Target, a DUF4248 domain-containing protein from Prevotella sp.: MKTNRTFKRTELAMLYFPEIQPRSAWQKLREWICNNPQLHRLDQTGRRSFTPAEVSLIFEVLGEPDG

Starting nanobody, numbered sequentially along its chain: QVQLVESGGGLVQAGGSLRLSCAASGNLSNRYIMGWYRQTPGSQRELVATILSVRGSFAGNTNYVDSVKGRFTISGDNAKNTVYLQMSSLKPEDTAVYYCNLFSVDRSRREAYNYWGQGTQVTVSS

Co-folded model of the target and the binder:
């Protein structure tokens, strides 16, 4: 699914892991991104958010968050 | 759980072609990435090409390392759960052991899994 907005990294992570604290949710999502052969390039130092195109790629590769 | 069987490696002259195959079997999720890595002695495995499978269809996103773009093509056969790496215009620097990889995430268990084949040797003589 395409998206028209930027997500903060913790905001996006909480969609995938809604039952844990935001910092822990980001650490888990980052593990999935860093270990993913098609997403690891998105793990860039200093960035706190994902562009709409990056979010769309994450949704395509990982599947959309439930909800 | 998941087993990967590679085939198609061998010895070929520079400028030649080979097609690698990797058949996946076992409990395949509805979303996973298959791909090829290669390795020379003393080096880390290098990603070569990947293809996304969604609901058993290999129509998804593909990626390539820059050094093989225009020469290698990854594709899949949905009916056989098999991916292919068509290698053309081969160069001596393509000589390596090529490994098939399957990466998936089990979202309910929040676990990532990597599966590897045993590797197949590709040797390109000058």
């Amino acid at each position: 699914m395409k998206t028209n907005r930027t997500f903060k990294r913790t905001e996006l992570a909480m969609l995938y892991f809604p039952e844990i604290q935001p910092r822990s949710a980001w650490q888990k999502l980052r593990e999935w991104i860093c270990n993913n052969p098609q997403l690891h390039r998105l793990d860039q130092t200093g960035r706190r958010s994902f562009t709409p195109a990056e979010v769309s790629l994450i949704f395509e590769v990982l599947g959309e968050p439930d909800g | 759980q998941v087993q990967l069987v590679e085939s198609g490696g061998g010895l070929v002259q520079a400028g030649g072609s080979l097609r690698l195959s990797c058949a996946a079997s076992g409990n395949l999720s509805n979303r996973y990435i298959m791909g090829w890595y290669r390795q020379t002695p003393g080096s880390q495995r290098e990603l070569v090409a990947t293809i996304l499978s969604v609901r058993g269809s290999f129509a998804g996103n593909t990626n390539y390392v820059d050094s093989v773009k225009g020469r290698f093509t990854i594709s899949g056969d949905n009916a056989k759960n098999t991916v292919y790496l068509q290698m053309s215009s081969l160069k001596p620097e393509d000589t390596a052991v090529y490994y098939c990889n399957l990466f998936s995430v089990d979202r309910s268990r929040r676990e990532a899994y990597n599966y590897w084949g045993q590797g197949t040797q590709v040797t390109v003589s000058s």

All structures and binding outcomes here come from scoring predicted complexes, not from measurement.

## Round 1: positions 31, 52 and 103

Swapping the binder's R31->E (CDR1), L52->K (CDR2) and F103->M (CDR3) gives a design far inferior to the start by the score. Originally, R31 hydrogen-bonds to the target's E60 backbone, L52 rests against its E60 and V61, and F103 covers its N35, N36 and P37. The variant has no reliable predicted placement. An acid near target E60 and the lost aromatic ring are both plausible causes.

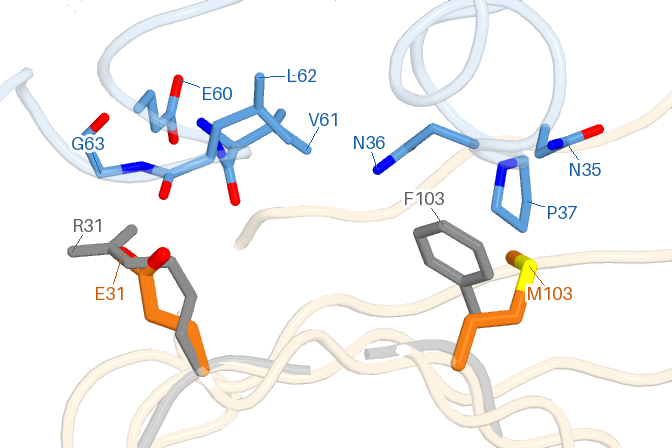
Binder F103->M and R31->E are overlaid on the earlier pose near target N35, P37 and E60, with old side chains gray, new ones orange and target residues blue. Dashes in these pictures mark polar contacts in a single prediction; the text goes by what most predictions agree on, which may be fewer bonds.

## Round 2: positions 33, 103 and 107

With I33->V in CDR1 and F103->W and R107->L in CDR3, the binder outperforms the start in silico. V33 keeps the contacts with target P37 and Q38. The larger W103 ring still covers target N35 to P37, reaches W32 and L62, and hydrogen-bonds to the N35 backbone. L107 gives up arginine's bond to the target's E64 backbone and its contact with P65, and lies against Y16, W32 and G63. Nonpolar side chains probably suit this aromatic patch, though no swap is isolated here. All three carry forward as the running best.

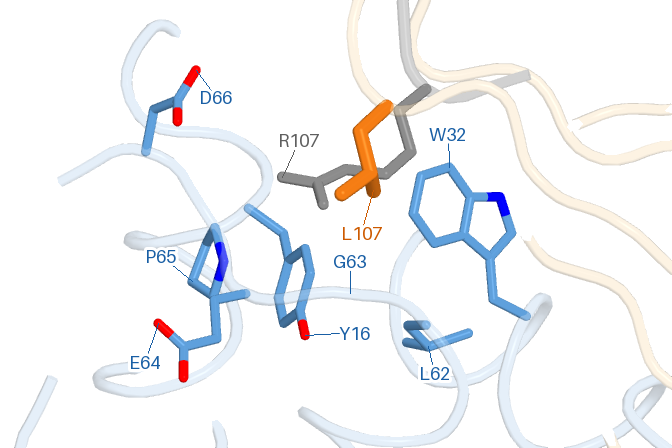
Binder R107->L is shown beside target Y16, W32, G63 and E64.

## Round 3: positions 31, 103 and 110

The swaps R31->V, W103->I and, also in CDR3, R110->F make the nanobody far less likely to bind, by the model. No dependable complex emerges. Isoleucine lacks the broad ring that spans target W32, P37 and L62, and neither valine nor phenylalanine can reproduce the arginines' side-chain bonds to the target backbone at E60 and Y16. Any of these losses could contribute.

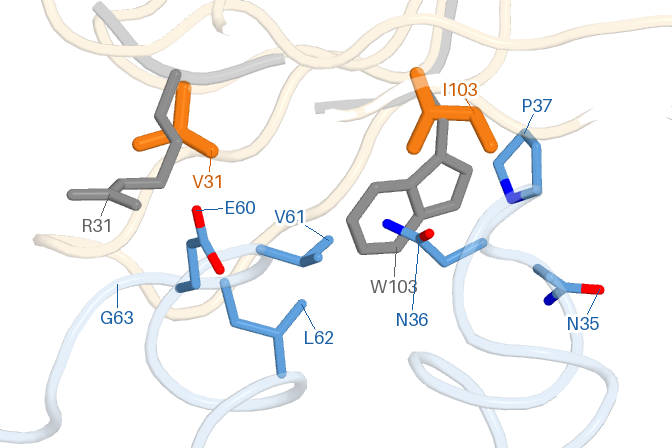
Binder W103->I and R31->V are placed on the earlier pose near target N35, P37, E60 and L62.

## Round 4: positions 31, 52 and 111

Combining R31->S, L52->I and the CDR3 swap E111->D underperforms the running best in silico by a wide margin. S31 keeps the bond to target E60 but loses packing against V61, L62 and G63, while I52 and D111 match their predecessors' contacts. Elsewhere, binder L47 and V105 leave target P37 and L62, respectively, and binder V54 meets target E60. These modest shifts do not clearly explain so large a drop.

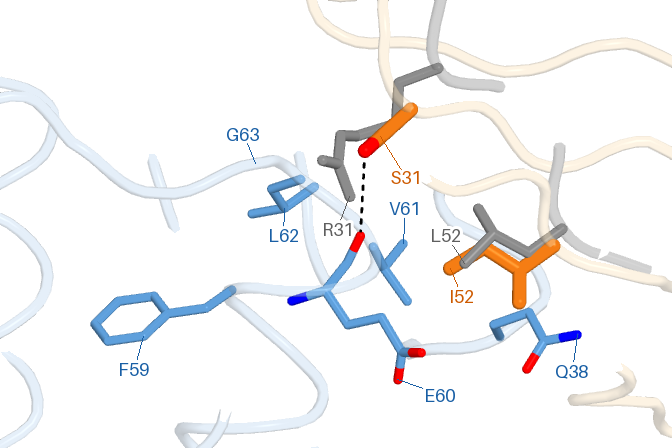
Binder R31->S and L52->I appear with target Q38 and F59 through G63.

## Round 5: positions 50, 54 and 112

By the score, T50->L and V54->R in CDR2 with A112->V in CDR3 are far inferior to the running best. The model cannot place this variant with confidence. Leucine lacks the hydroxyl through which T50 bonds to target Q38, valine adds branching beside target W32, and arginine adds charge at a position with no consistent contact. Their effects cannot be separated.

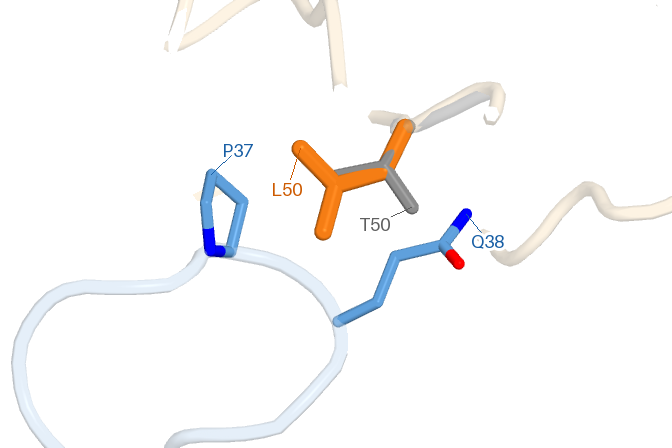
Binder T50->L is laid onto the earlier pose beside target P37 and Q38.

## Round 6: positions 50, 52 and 107

A binder carrying T50->E, L52->F and L107->V greatly underperforms in silico. Its binding geometry is uncertain, leaving only the old contacts as clues. Glutamate may fit poorly where threonine meets target P37 and Q38, phenylalanine may crowd target E60 and V61, and valine may fall short of target Y16 and W32.

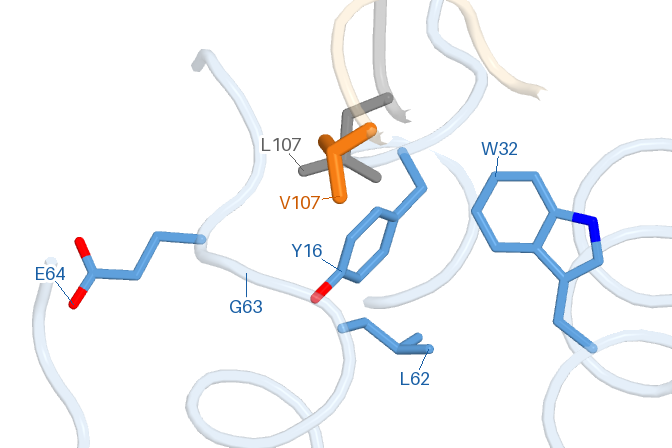
Binder L107->V is superimposed on the earlier pose near target Y16, W32 and G63.

## Round 7: position 112

On its own, A112->D leaves the design much less likely to bind, by the model. Alanine sits against target W32, whereas the aspartate variant finds no convincing placement. A likely reason is the cost of stripping water from a short, charged side chain next to an aromatic ring.

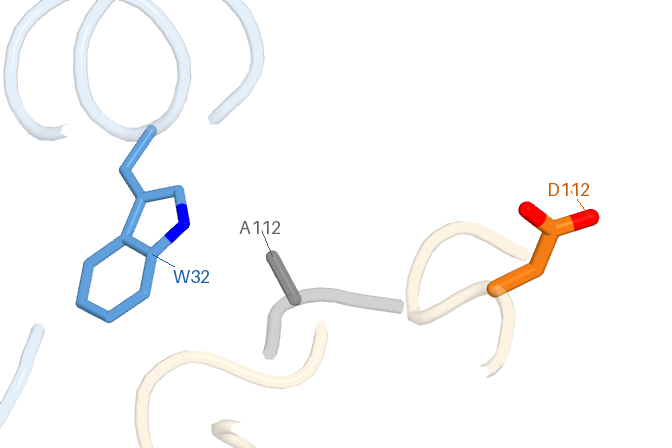
Binder A112->D is set onto the earlier pose next to target W32.

## Round 8: positions 29, 107 and 110

Together, S29->A in CDR1, L107->I and R110->H come out about level with the running best by the score, and are not kept. Position 29 makes no stable contact either way. I107 touches the same target Y16, W32 and G63 as leucine, suggesting that a similarly sized hydrophobe can serve. H110 retains target F17, trading a bond to the Y16 backbone and contact with P18 for a bond to E19 and packing against E19 and K28.

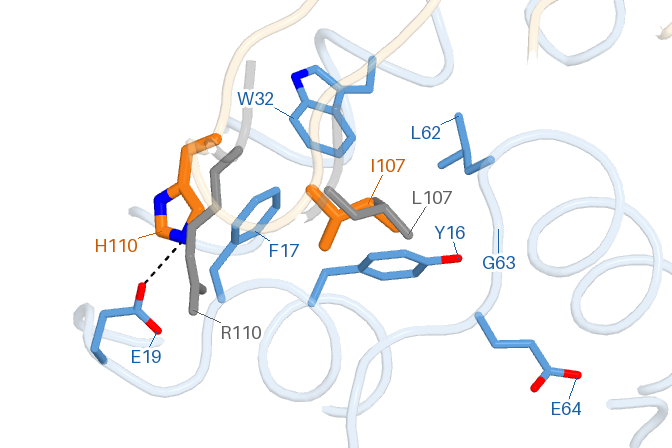
Binder R110->H and L107->I are drawn with target Y16, F17, E19 and W32.

## Round 9: positions 33, 50 and 107

The set V33->L, T50->S and L107->R proves far inferior by the score. L33 additionally reaches target V61, and S50 keeps the bond to target Q38 but no longer packs against it. R107 stays on target Y16 and W32, leaves G63 and bonds to the L62 and E64 backbones. Binder V105 and R110 lose target L62 and P18, respectively. The new hydrogen bonds may not make up for altered packing, but the contacts single out no cause.

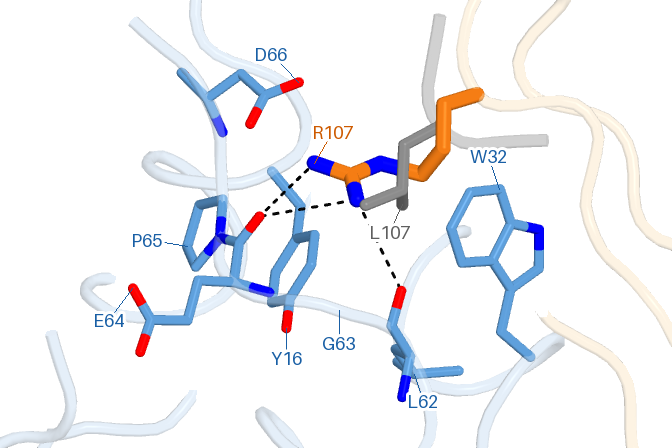
Binder L107->R is shown among target Y16, W32, L62 and E64.

## Round 10: position 107

The single swap L107->D underperforms severely in silico. Leucine's contacts with target Y16, W32 and G63 give way to an unresolved binding mode. Aspartate offers little nonpolar surface to those rings and brings negative charge near target E64, both probably unfavorable.

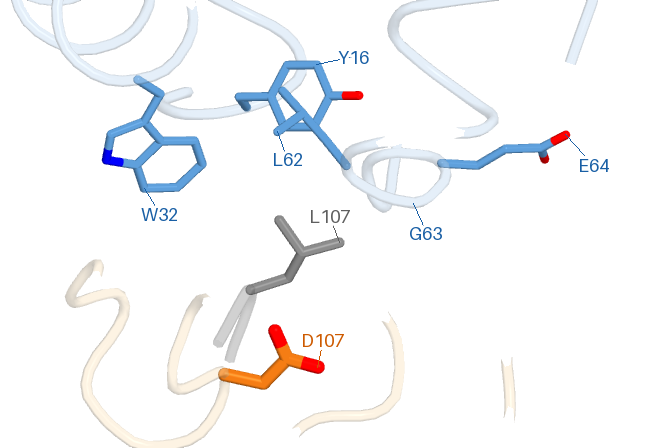
Binder L107->D is overlaid on the earlier pose near target Y16, W32 and E64.

## Round 11: positions 33, 107 and 110

After V33->L, L107->G and R110->K, the model rates the binder far less likely to bind. It yields no trustworthy arrangement of the two chains. Glycine removes the side chain covering target Y16 and W32, a plausible cause, though extra bulk by target P37 and Q38 or a changed bond to its Y16 backbone could also matter.

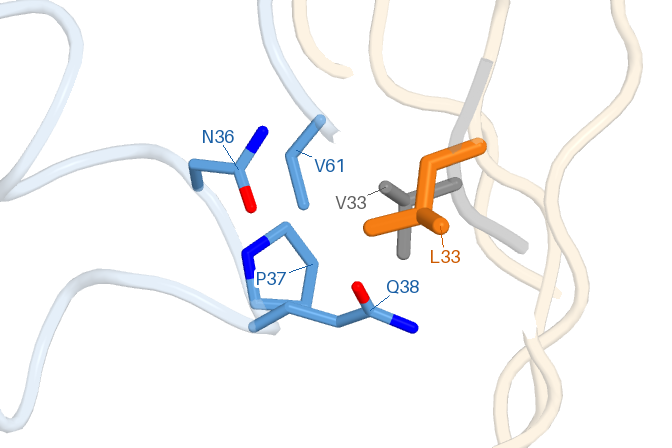
Binder V33->L appears with target N36, P37, Q38 and V61.

## Round 12: position 33

V33->F alone is inferior to the running best by the score. The ring keeps target Q38 and gains N36 and V61, but leaves P37. Meanwhile binder T50 stops packing against target Q38, and binder L52 loses target E60 and V61. The bulkier residue seems to gain contacts at its neighbors' expense.

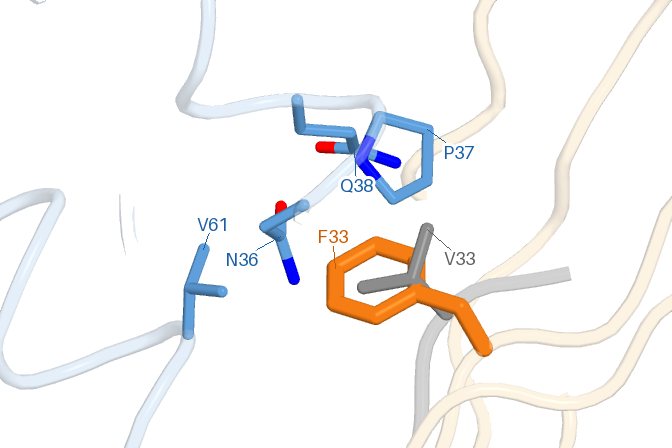
Binder V33->F is drawn beside target N36, P37, Q38 and V61.

## Round 13: position 105

V105->A, in CDR3, outperforms the running best in silico. Valine touches target W32 and L62, while alanine touches only W32, so the contacts do not explain the gain. A smaller side chain may let the loop settle more comfortably against that ring. A105 carries forward.

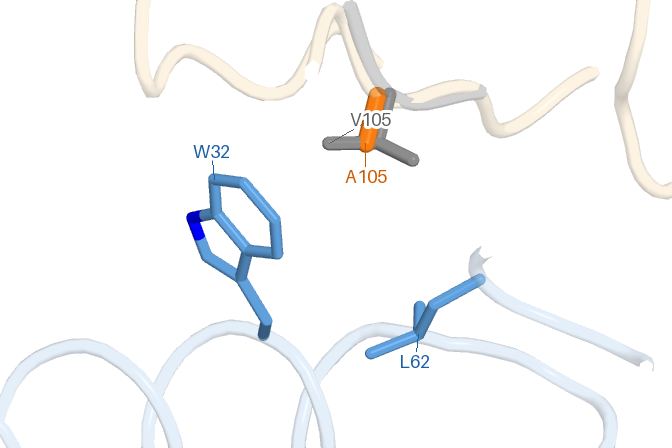
Binder V105->A is shown with target W32 and L62.

## Round 14: positions 31, 33 and 52

With R31->Y, V33->F and L52->V, the design is far inferior by the score. Its position on the target is poorly defined. F33 is already unfavorable alone in round 12. In addition, tyrosine may not reproduce arginine's bond to the target's E60 backbone, and valine has less reach toward target E60 and V61.

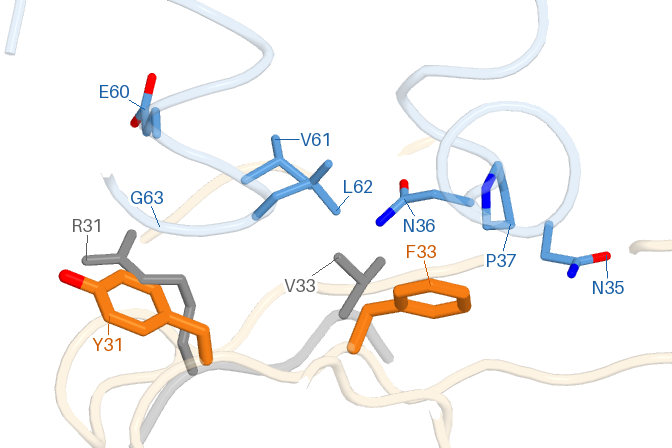
Binder R31->Y and V33->F appear near target N36, P37, E60 and V61.

## Round 15: position 31

By the model, R31->D makes binding much less likely. Arginine bonds to the target's E60 backbone and lies along L62 and G63, but with aspartate no credible complex forms. Its side chain cannot donate a hydrogen bond to a backbone carbonyl, and the acidic target E60 may repel it.

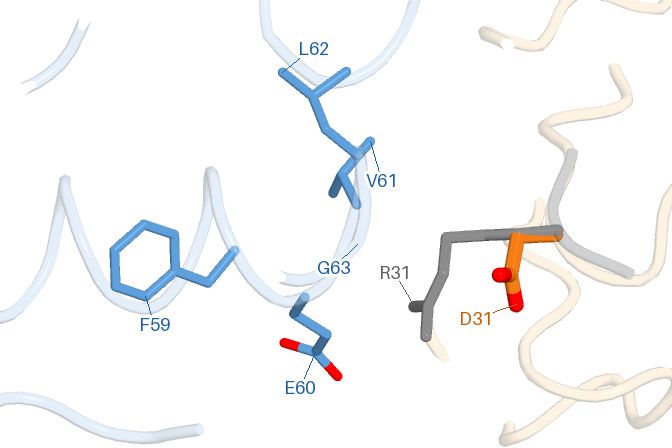
Binder R31->D is placed on the earlier pose beside target F59 through G63.

## Round 16: position 103

The swap W103->F heavily underperforms in silico. Tryptophan spans target W32, N35, N36, P37 and L62, and the smaller ring leaves the model unsure of the placement. The running best no longer shows W103's bond to target N35, so ring area is the likelier explanation. The starting design does dock with F103, suggesting that the penalty depends on the surrounding swaps.

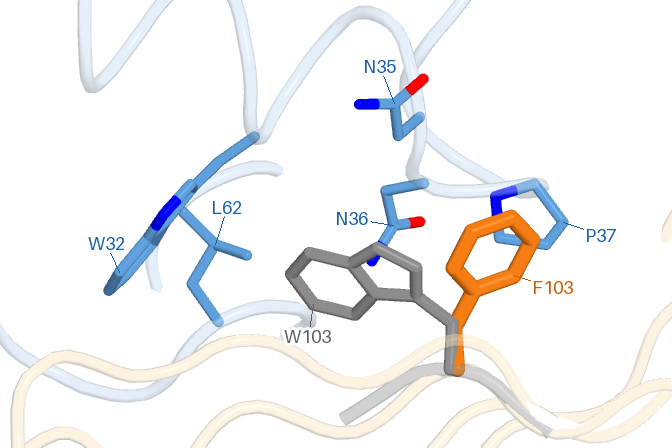
Binder W103->F is laid onto the earlier pose among target W32, N35, N36, P37 and L62.

## Round 17: position 31

R31->N performs about the same as the running best in silico, and R31 stays. Asparagine keeps the bond to the target's E60 backbone without packing against L62 or G63, and binder T50 loses its packing against target Q38. Compared with aspartate, this suggests that donating a hydrogen bond matters more than length or positive charge. Serine also keeps that bond in round 4, so the drop there may involve its companion swaps.

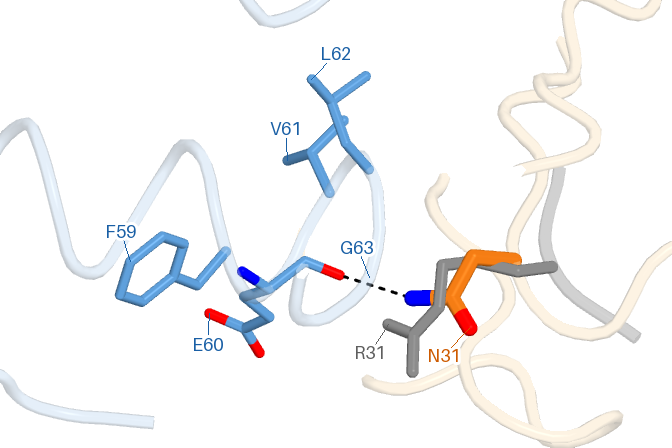
Binder R31->N is drawn with target F59 through G63.

## Round 18: position 107

Taken alone, L107->G is greatly inferior by the score. With no side chain to meet target Y16, W32 and G63, the binder has no well-defined docking position. Lost packing and a more flexible CDR3 are both reasonable explanations, and this swap could suffice to account for round 11.

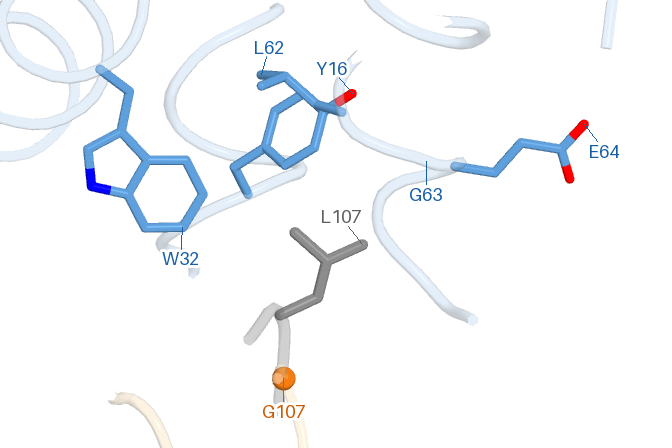
Binder L107->G is superimposed on the earlier pose near target Y16, W32 and G63.

## Round 19: positions 34, 110 and 112

M34->V in CDR1, with R110->Q and A112->Q, makes the design more likely to bind, by the model. Neither residue at 34 makes a consistent target contact. Q110 preserves the bond to the target's Y16 backbone, the contact with F17 and its own backbone bond to K28, while giving up P18 and the salt bridge to E19. Q112 stays against target W32 and adds a hydrogen bond to N35, so a neutral amide appears to fit where aspartate does not. The gain belongs to the three swaps jointly, and all are kept.

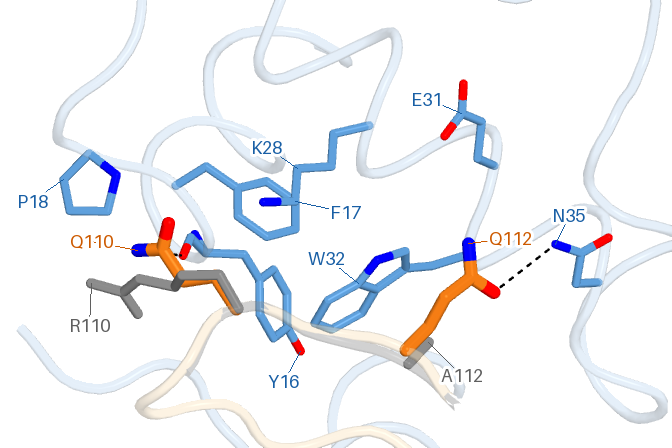
Binder R110->Q and A112->Q are shown with target Y16, F17, K28, W32 and N35.

## What the predictions favor

The round 19 design is the overall best, far superior to the start by the score and with a confidently predicted interface. It carries I33->V, M34->V, F103->W, V105->A, R107->L, R110->Q and A112->Q.

Final nanobody: QVQLVESGGGLVQAGGSLRLSCAASGNLSNRYVVGWYRQTPGSQRELVATILSVRGSFAGNTNYVDSVKGRFTISGDNAKNTVYLQMSSLKPEDTAVYYCNLWSADLSRQEQYNYWGQGTQVTVSS

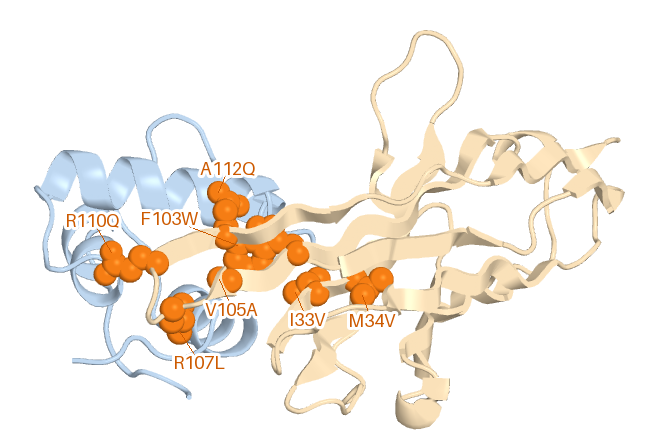
The whole final complex shows the target in pale blue and the binder in pale orange, with side chains that differ from the start as orange spheres.

The predictions favor a CDR3 that surrounds target W32 with uncharged side chains. That means tryptophan at binder 103 to span target W32, N35 to P37 and L62, a small alanine at 105, and leucine or perhaps isoleucine at 107 against target Y16 and W32. Glutamine fits at binder 112, where it reaches target N35. Binder 110 appears to accept several hydrogen-bonding side chains beside target F17, with no need for a salt bridge, although that evidence comes from combined swaps.

Outside CDR3, the model favors a donor such as arginine or asparagine at binder 31 for the target's E60 backbone, and a compact valine at 33 against target P37 and Q38. Binder T50 and framework N61 hydrogen-bond to target Q38, framework L47 covers target P37 and H40, and binder L52 covers target E60 and V61. Keeping T50 and L52 is prudent, though neither is tested alone.

The clearest things to avoid in the binder, by these predictions, are aspartate at 31, 107 or 112, glycine at 107, and phenylalanine at 33 or in place of W103.